The target is a Nudix hydrolase domain-containing protein from Campylobacterales.

Target sequence: MASLVKAYGIVPYYVKGDDIKILLCKSVASKDRWGCLKGTKTRNETAYECAKREFFEESSISVDVALFEEYFEQLNDDKDVGVWLVNFKNIENIEKYFINDTLKEQYLSWENSKVKFFSLNNLPKIKKKQQDLINEIKDFLKSKNLHH

Starting nanobody sequence: QVQLVESGGGSVQAGGSLRLSCAASGYTFSIRSLGWFRQAPGKEREGVAALNIRKGRTYYADSVKGRFTVSLDNAKNTVYLQMNSLKPEDTALYYCAAQDIVLDPNGKEVIQTYWGQGTQVTVSA

Structure prediction before any mutation:
Amino acid sequence: MASLVKAYGIVPYYVKGDDIKILLCKSVASKDRWGCLKGTKTRNETAYECAKREFFEESSISVDVALFEEYFEQLNDDKDVGVWLVNFKNIENIEKYFINDTLKEQYLSWENSKVKFFSLNNLPKIKKKQQDLINEIKDFLKSKNLHH
Amino acid sequence: QVQLVESGGGSVQAGGSLRLSCAASGYTFSIRSLGWFRQAPGKEREGVAALNIRKGRTYYADSVKGRFTVSLDNAKNTVYLQMNSLKPEDTALYYCAAQDIVLDPNGKEVIQTYWGQGTQVTVSA
């Protein structure tokens, strides 16, 4: 049996009024589907370290693992995907990285064509192997903030 | 500071080939990525090909896959873009670019991007 490959990442979110937005990326190889900022774990790091490292590599934003909230995963045939939620209100000076909810070009990893926040009520097309993961995150965030 | 100088641009007929070179000087210690971008008149700049140094992976825009190849010669600090089967729609100003991980005065890691001046590629029908 082949070894199971694991990828880890972060899904930032923020609340604006009654709206909740999550950060997604579109790779240069993808036509029209978006996914999480994540990457494959190496043997000399923890899953938390992998998620932080891959997020920094793709967004230029360094997120302290102490800020990681709930964990979600989707098991796939070739690669499992695990992500932590992070509330971006807890990150100092986060606004310098974005314009109109879009990561400024100077911070963008060139493996991605765009990194952008999307309202949970208007999500883009999601990569099929991450669709269930994003649905679970959406349901969780809406339930968590139902009474605000 | 890293300086990037492109060369190898020019005019070629459709179906032809060109090889762009980008010589890096000013030496960096933690380059994350090297890449090629292009901008046609009246259009936004777009990524063409990139090499992530740590991952050892290359990435290509769909419009150039199978025709263009990015490579790196570490000994010469030079990145190349081999362009085959050129089409008129490949006509553009081509830029070499690099992303470096540096420390700001407070010791925090930040990404700094360096751009070359560009080299013109013109593909006639």

All structures and binding effects here come from computation, not measurement.

The first trial changes isoleucine 101 to arginine and threonine 113 to serine, both in the nanobody's CDR3 (numbering is sequential along each chain). Predicted binding is weaker. In the parent, the best design so far, Ile101 rests against the target's Phe56, while Thr113 grazes its Gln106 and Trp110. The mutant has no reliably modelled pose. Putting a charge beside an aromatic ring in place of a compact hydrophobic group may be the cost, but the two mutations cannot be separated.

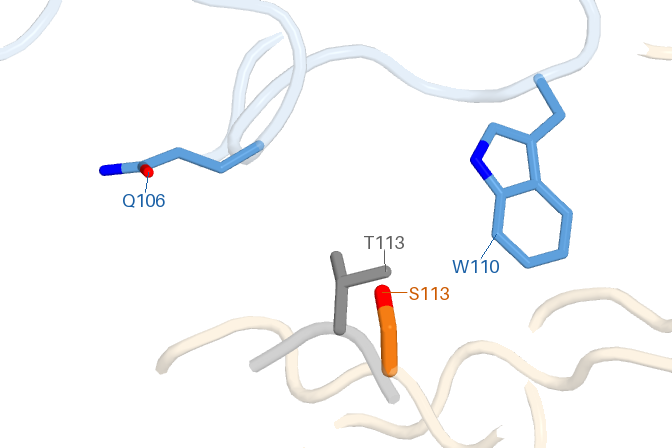
Threonine 113 to serine near the target's Gln106 and Trp110, with the old side chain in gray, the new one in orange and target residues in blue. Only one of the repeated predictions is pictured each time, with dashes for its possible hydrogen bonds; only those that persist from model to model count as bonds in the text.

Trial 2 mutates threonine 113 to tyrosine alone, which is predicted to impair binding greatly. The light touch on the target's Gln106 and Trp110 gives way to a complex that cannot be placed with confidence. The larger ring may be hard to accommodate in this parent.

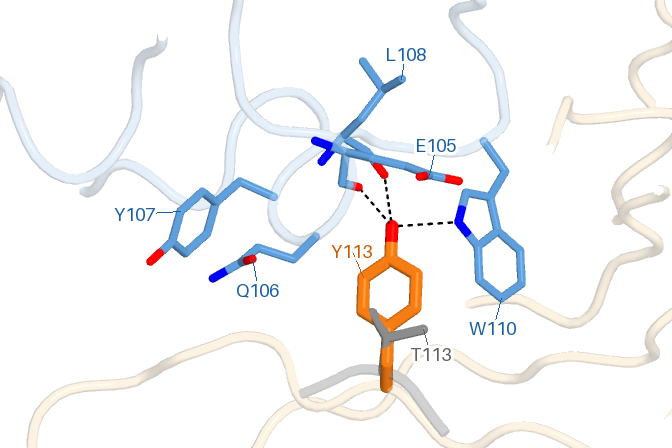
Threonine 113 to tyrosine, with the target's Gln106, Tyr107 and Trp110.

In trial 3, arginine 54 to methionine in CDR2 comes with isoleucine 111 to glycine in CDR3. Predicted affinity is far lower. The parent's Arg54 lies against the target's Glu57 and forms a salt bridge with it, despite the like charge of the target's Arg53 nearby. Its Ile111 covers the target's Phe56 and Ser60. Methionine cannot make a salt bridge and glycine has no side chain to pack, so either could explain why no credible pose remains.

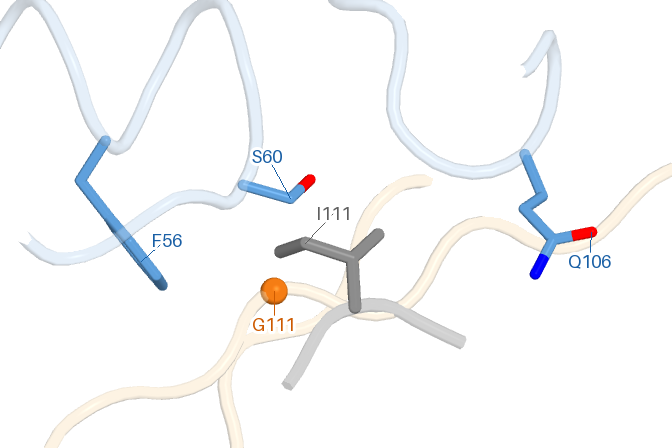
Isoleucine 111 to glycine, with the target's Phe56, Ser60 and Gln106.

Trial 4 takes arginine 54 to serine and isoleucine 111 to histidine. Predicted binding is again much weaker, and the pose uncertain. Serine gives up the charge that pairs with the target's Glu57, and histidine brings a polar ring to its Phe56. Together these trials suggest that at least one of the two original side chains matters.

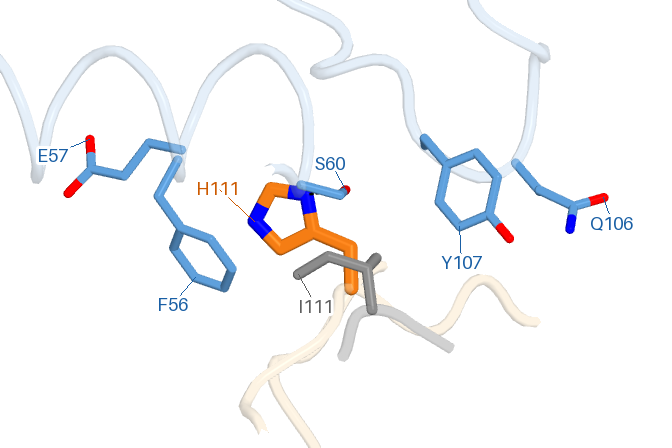
Isoleucine 111 to histidine, with the target's Phe56, Glu57 and Ser60.

Trial 5 changes alanine 97 to leucine and glutamine 99 to leucine at the start of CDR3. The mutant is far inferior by the score. Both original residues lean on the target's Trp110, and Gln99 also hydrogen bonds to the backbone of its Leu108. With no dependable pose, the cause is an inference: leucine may crowd the tryptophan at 97, and its side chain cannot hydrogen bond at 99.

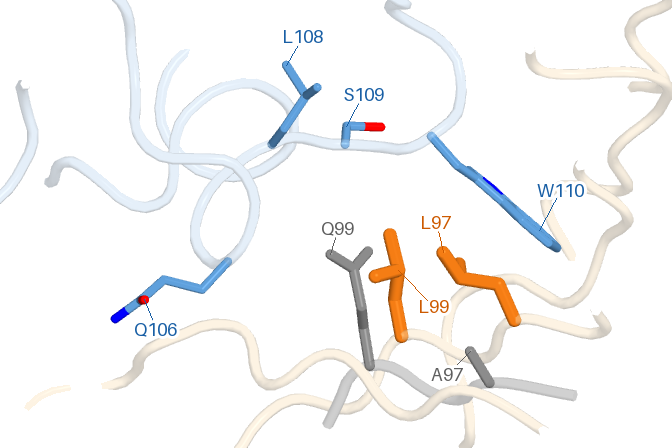
Alanine 97 to leucine and glutamine 99 to leucine, with the target's Leu108 and Trp110.

Trial 6 pairs leucine 34 to tyrosine in CDR1 with asparagine 52 to isoleucine in CDR2. Predicted affinity increases. Tyr34, like the leucine, only brushes the target's Trp110, but Ile52 packs against its Glu111, which the asparagine scarcely reached. The binder's Tyr59 also gains contact with the target's Val28, and Thr113 settles onto Trp110. Closer packing plausibly explains the gain, though neither mutation is tested alone. This design becomes the parent.

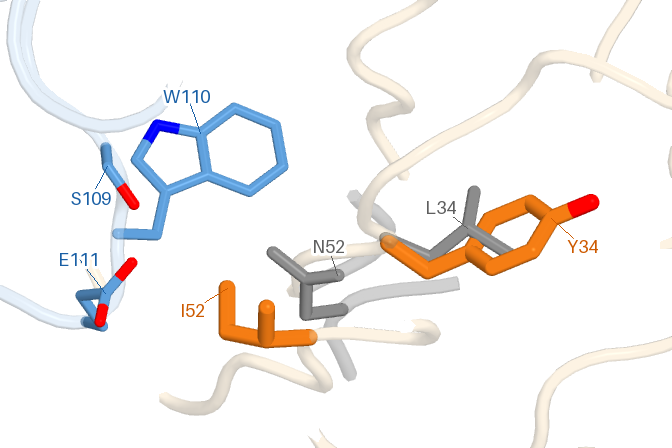
Leucine 34 to tyrosine and asparagine 52 to isoleucine, with the target's Trp110 and Glu111.

Trial 7 mutates valine 110 to isoleucine in CDR3, and predicted binding is essentially unchanged. Either side chain just skims the target's Phe56, so the extra methylene seems to add little. The parent is kept.

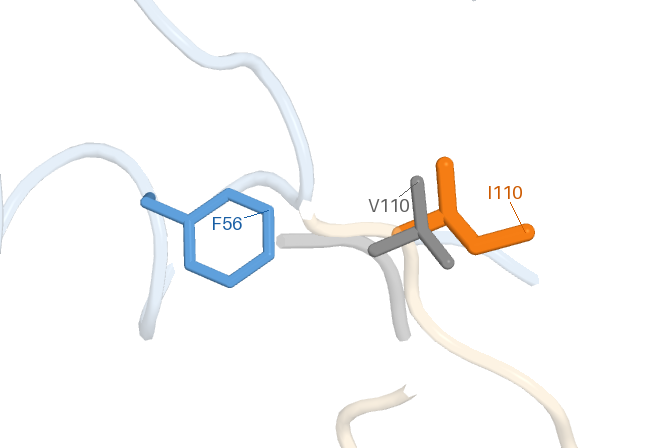
Valine 110 to isoleucine, beside the target's Phe56.

Trial 8, glutamine 99 to arginine, is predicted to improve binding. Arginine keeps the packing on the target's Trp110 and the hydrogen bond to the Leu108 backbone, and adds one to the Gln106 backbone. Its length and hydrogen bond donors likely suit these backbone carbonyls. The gain comes even though the binder's Arg32 loses its hydrogen bond to the backbone of the target's Glu57, and Arg54 stops packing on that residue. Arg99 is carried forward.

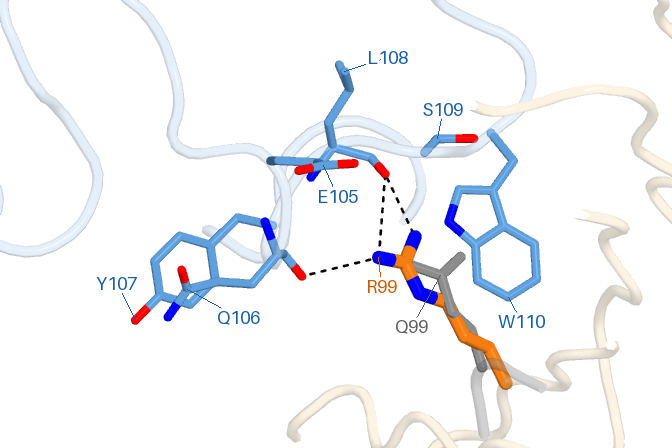
Glutamine 99 to arginine, with the target's Gln106, Leu108 and Trp110.

In trial 9, tyrosine 59 to arginine in CDR2 joins arginine 99 to glutamate. Predicted affinity decreases sharply. The binding mode becomes unclear without Tyr59, which lay against the target's Val28 and Glu111, and Arg99, which bonded to its backbone. A charged glutamate cannot donate hydrogen bonds to carbonyls, which may contribute, but losing the aromatic ring could matter as well.

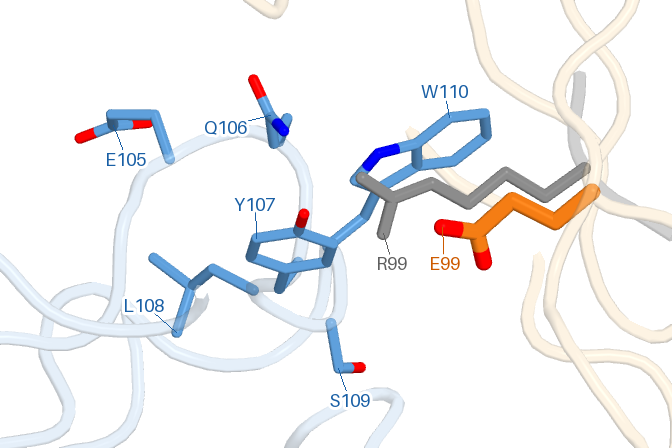
Arginine 99 to glutamate, with the target's Gln106, Leu108 and Trp110.

Trial 10 combines lysine 55 to histidine in CDR2 with threonine 113 to tyrosine. The result is inferior by the score. Lys55 forms salt bridges with the target's Glu54, Glu58 and Glu111, whereas histidine hardly reaches Glu111. Tyr113 does find a place this time, keeping contact with Trp110 while packing on the target's Gln106 and hydrogen bonding to its backbone. The binder's Arg99 trades its Gln106 bond for bonds to the target's Glu57 backbone and Ser60, its Ser33 leaves Trp110, and its Arg57 nears the like charge of the target's Lys79. The lost salt bridges are a likely cost, but tyrosine also scored poorly on its own in trial 2.

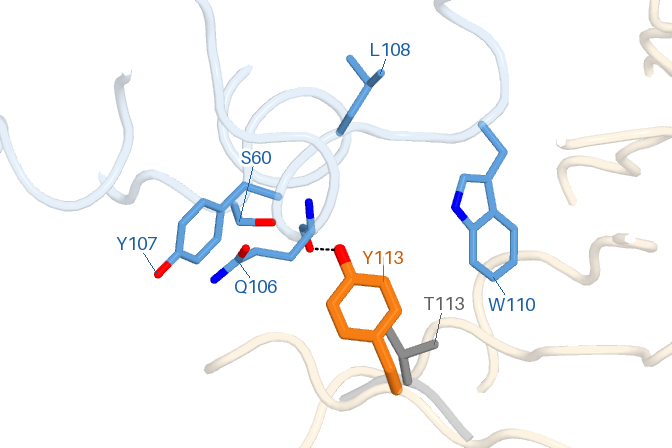
Threonine 113 to tyrosine, with the target's Ser60, Gln106 and Trp110.

Trial 11 changes serine 33 to arginine and glycine 35 to alanine in CDR1. Predicted binding is far weaker. In the parent, Ser33 sits against the target's Trp110 and Gly35 lies just within its reach. Both replacements add bulk, and the lack of a trustworthy pose may reflect crowding around that ring.

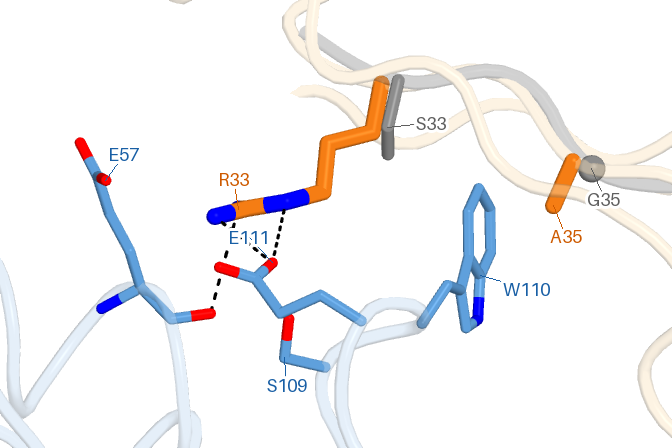
Serine 33 to arginine and glycine 35 to alanine, with the target's Ser109, Trp110 and Glu111.

With serine 33 to tryptophan and isoleucine 101 to tryptophan, trial 12 has much lower predicted affinity. Large rings replace the side chains that met the target's Trp110 and Phe56, and no convincing pose emerges. Either site may be short of room, consistent with the earlier arginines there, although each of those also came in a pair.

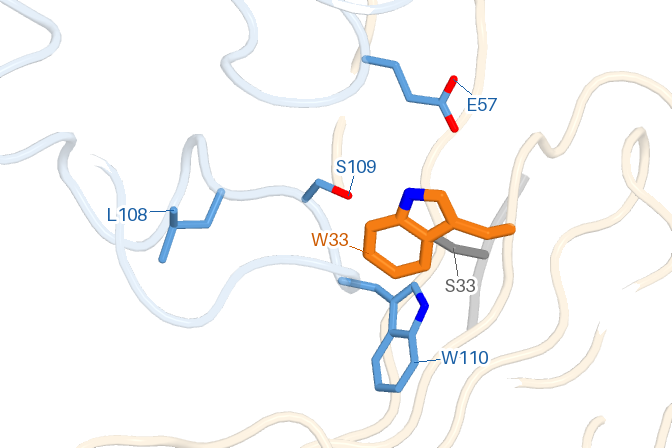
Serine 33 to tryptophan, with the target's Glu57, Leu108 and Trp110.

Trial 13 mutates alanine 97 to asparagine, and is predicted to impair binding severely. Alanine's methyl group touches the target's Trp110, while the asparagine mutant cannot be confidently positioned. Since the pair containing hydrophobic Leu97 also fared badly, size is a likelier problem than polarity alone.

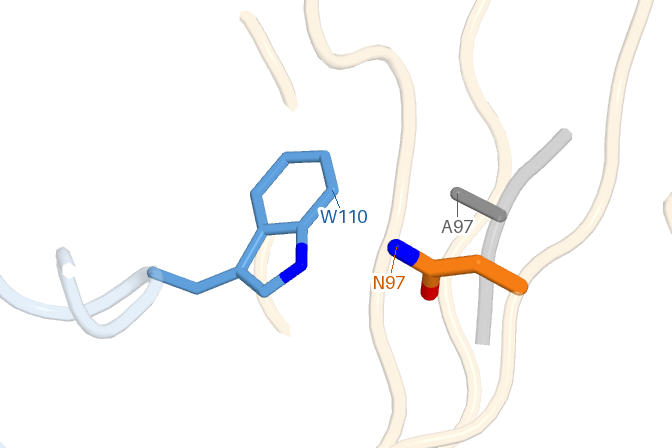
Alanine 97 to asparagine, beside the target's Trp110.

Trial 14 brings together arginine 32 to leucine in CDR1 and valine 110 to isoleucine. Predicted binding is stronger. Leu32 packs against the target's Glu57 where arginine made a salt bridge, and Ile110 still only grazes Phe56. The binder's Arg99 moves from the target's Gln106 and Leu108 backbone to that of Glu57. Its Arg54 and Tyr59 gain packing on the target's Arg53 and Ala29 respectively, while Ser33 loses touch with Trp110. Ile110 alone made no real difference on an earlier parent, so Leu32 is the likelier cause, perhaps by letting its neighbors resettle. Both mutations are kept.

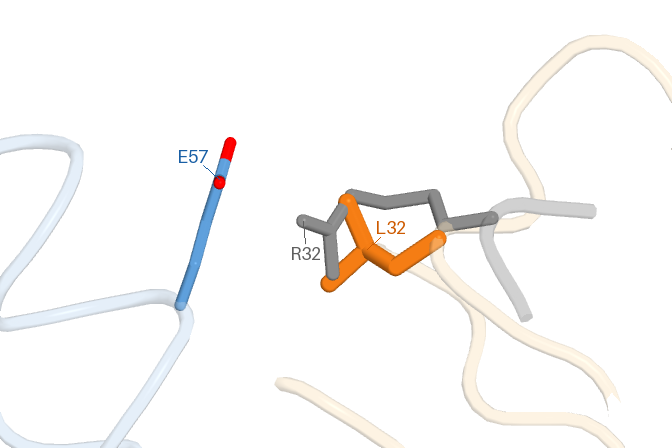
Arginine 32 to leucine, beside the target's Glu57.

Trial 15 changes arginine 57 to lysine in CDR2 and isoleucine 101 to valine. Predicted affinity stays about level. Neither residue at binder position 57 holds a steady contact, and valine meets the target's Phe56 as isoleucine does. The parent stands.

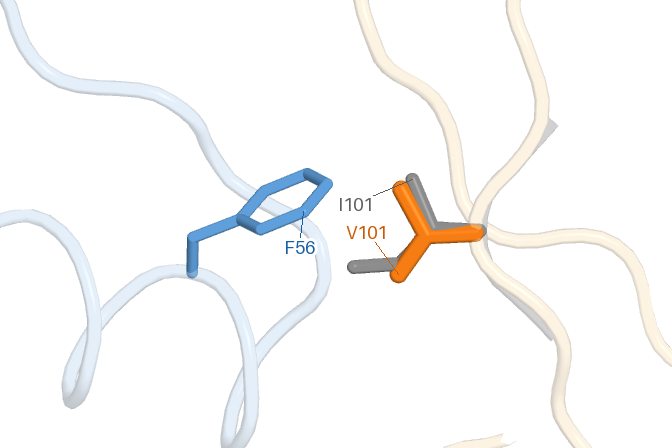
Isoleucine 101 to valine, beside the target's Phe56.

The best design is that of trial 14, carrying Leu32, Tyr34, Ile52, Arg99 and Ile110. It is far superior to the start by the score, and its interface is predicted with confidence.

Final nanobody sequence: QVQLVESGGGSVQAGGSLRLSCAASGYTFSILSYGWFRQAPGKEREGVAALIIRKGRTYYADSVKGRFTVSLDNAKNTVYLQMNSLKPEDTALYYCAARDIVLDPNGKEIIQTYWGQGTQVTVSA

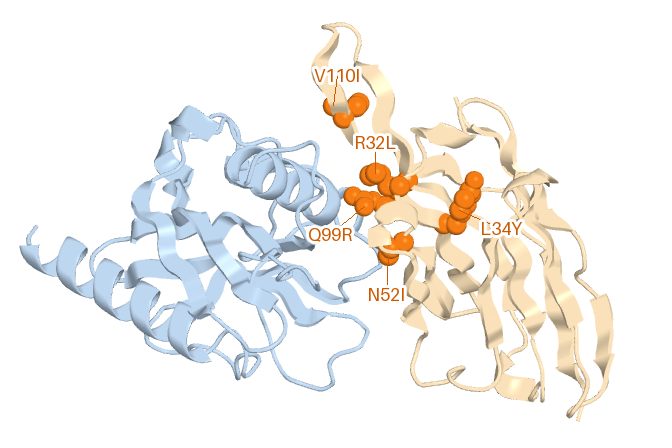
The final complex, with the target in pale blue, the binder in pale orange and side chains that differ from the start as orange spheres.

The predictions favor a close fit around the target's Trp110, supplied by the binder's framework Phe37 along with Ala50, Ala97, Arg99 and Thr113. Position 97 appears to need a small side chain, and probably so do 33 and 35. Position 99 favors arginine, a long hydrogen bond donor that ends up reaching the target's Glu57 backbone and Ser60. The target's Phe56 is best met by branched aliphatic residues: isoleucine or valine at binder position 101 and isoleucine at 111.

For the target's Glu54, Glu57, Glu58 and Glu111, the favored designs keep positive charge at binder positions 54 and 55, with packing from Leu32, Ile52 and Tyr59, the last also covering the target's Val28 and Ala29. Not every salt bridge is needed, as Leu32 shows. Although much of the evidence comes from paired mutations, the predictions argue against adding bulk beside Trp110, putting large or polar groups against Phe56, removing the charges at 54 and 55, and placing leucine or glutamate at 99.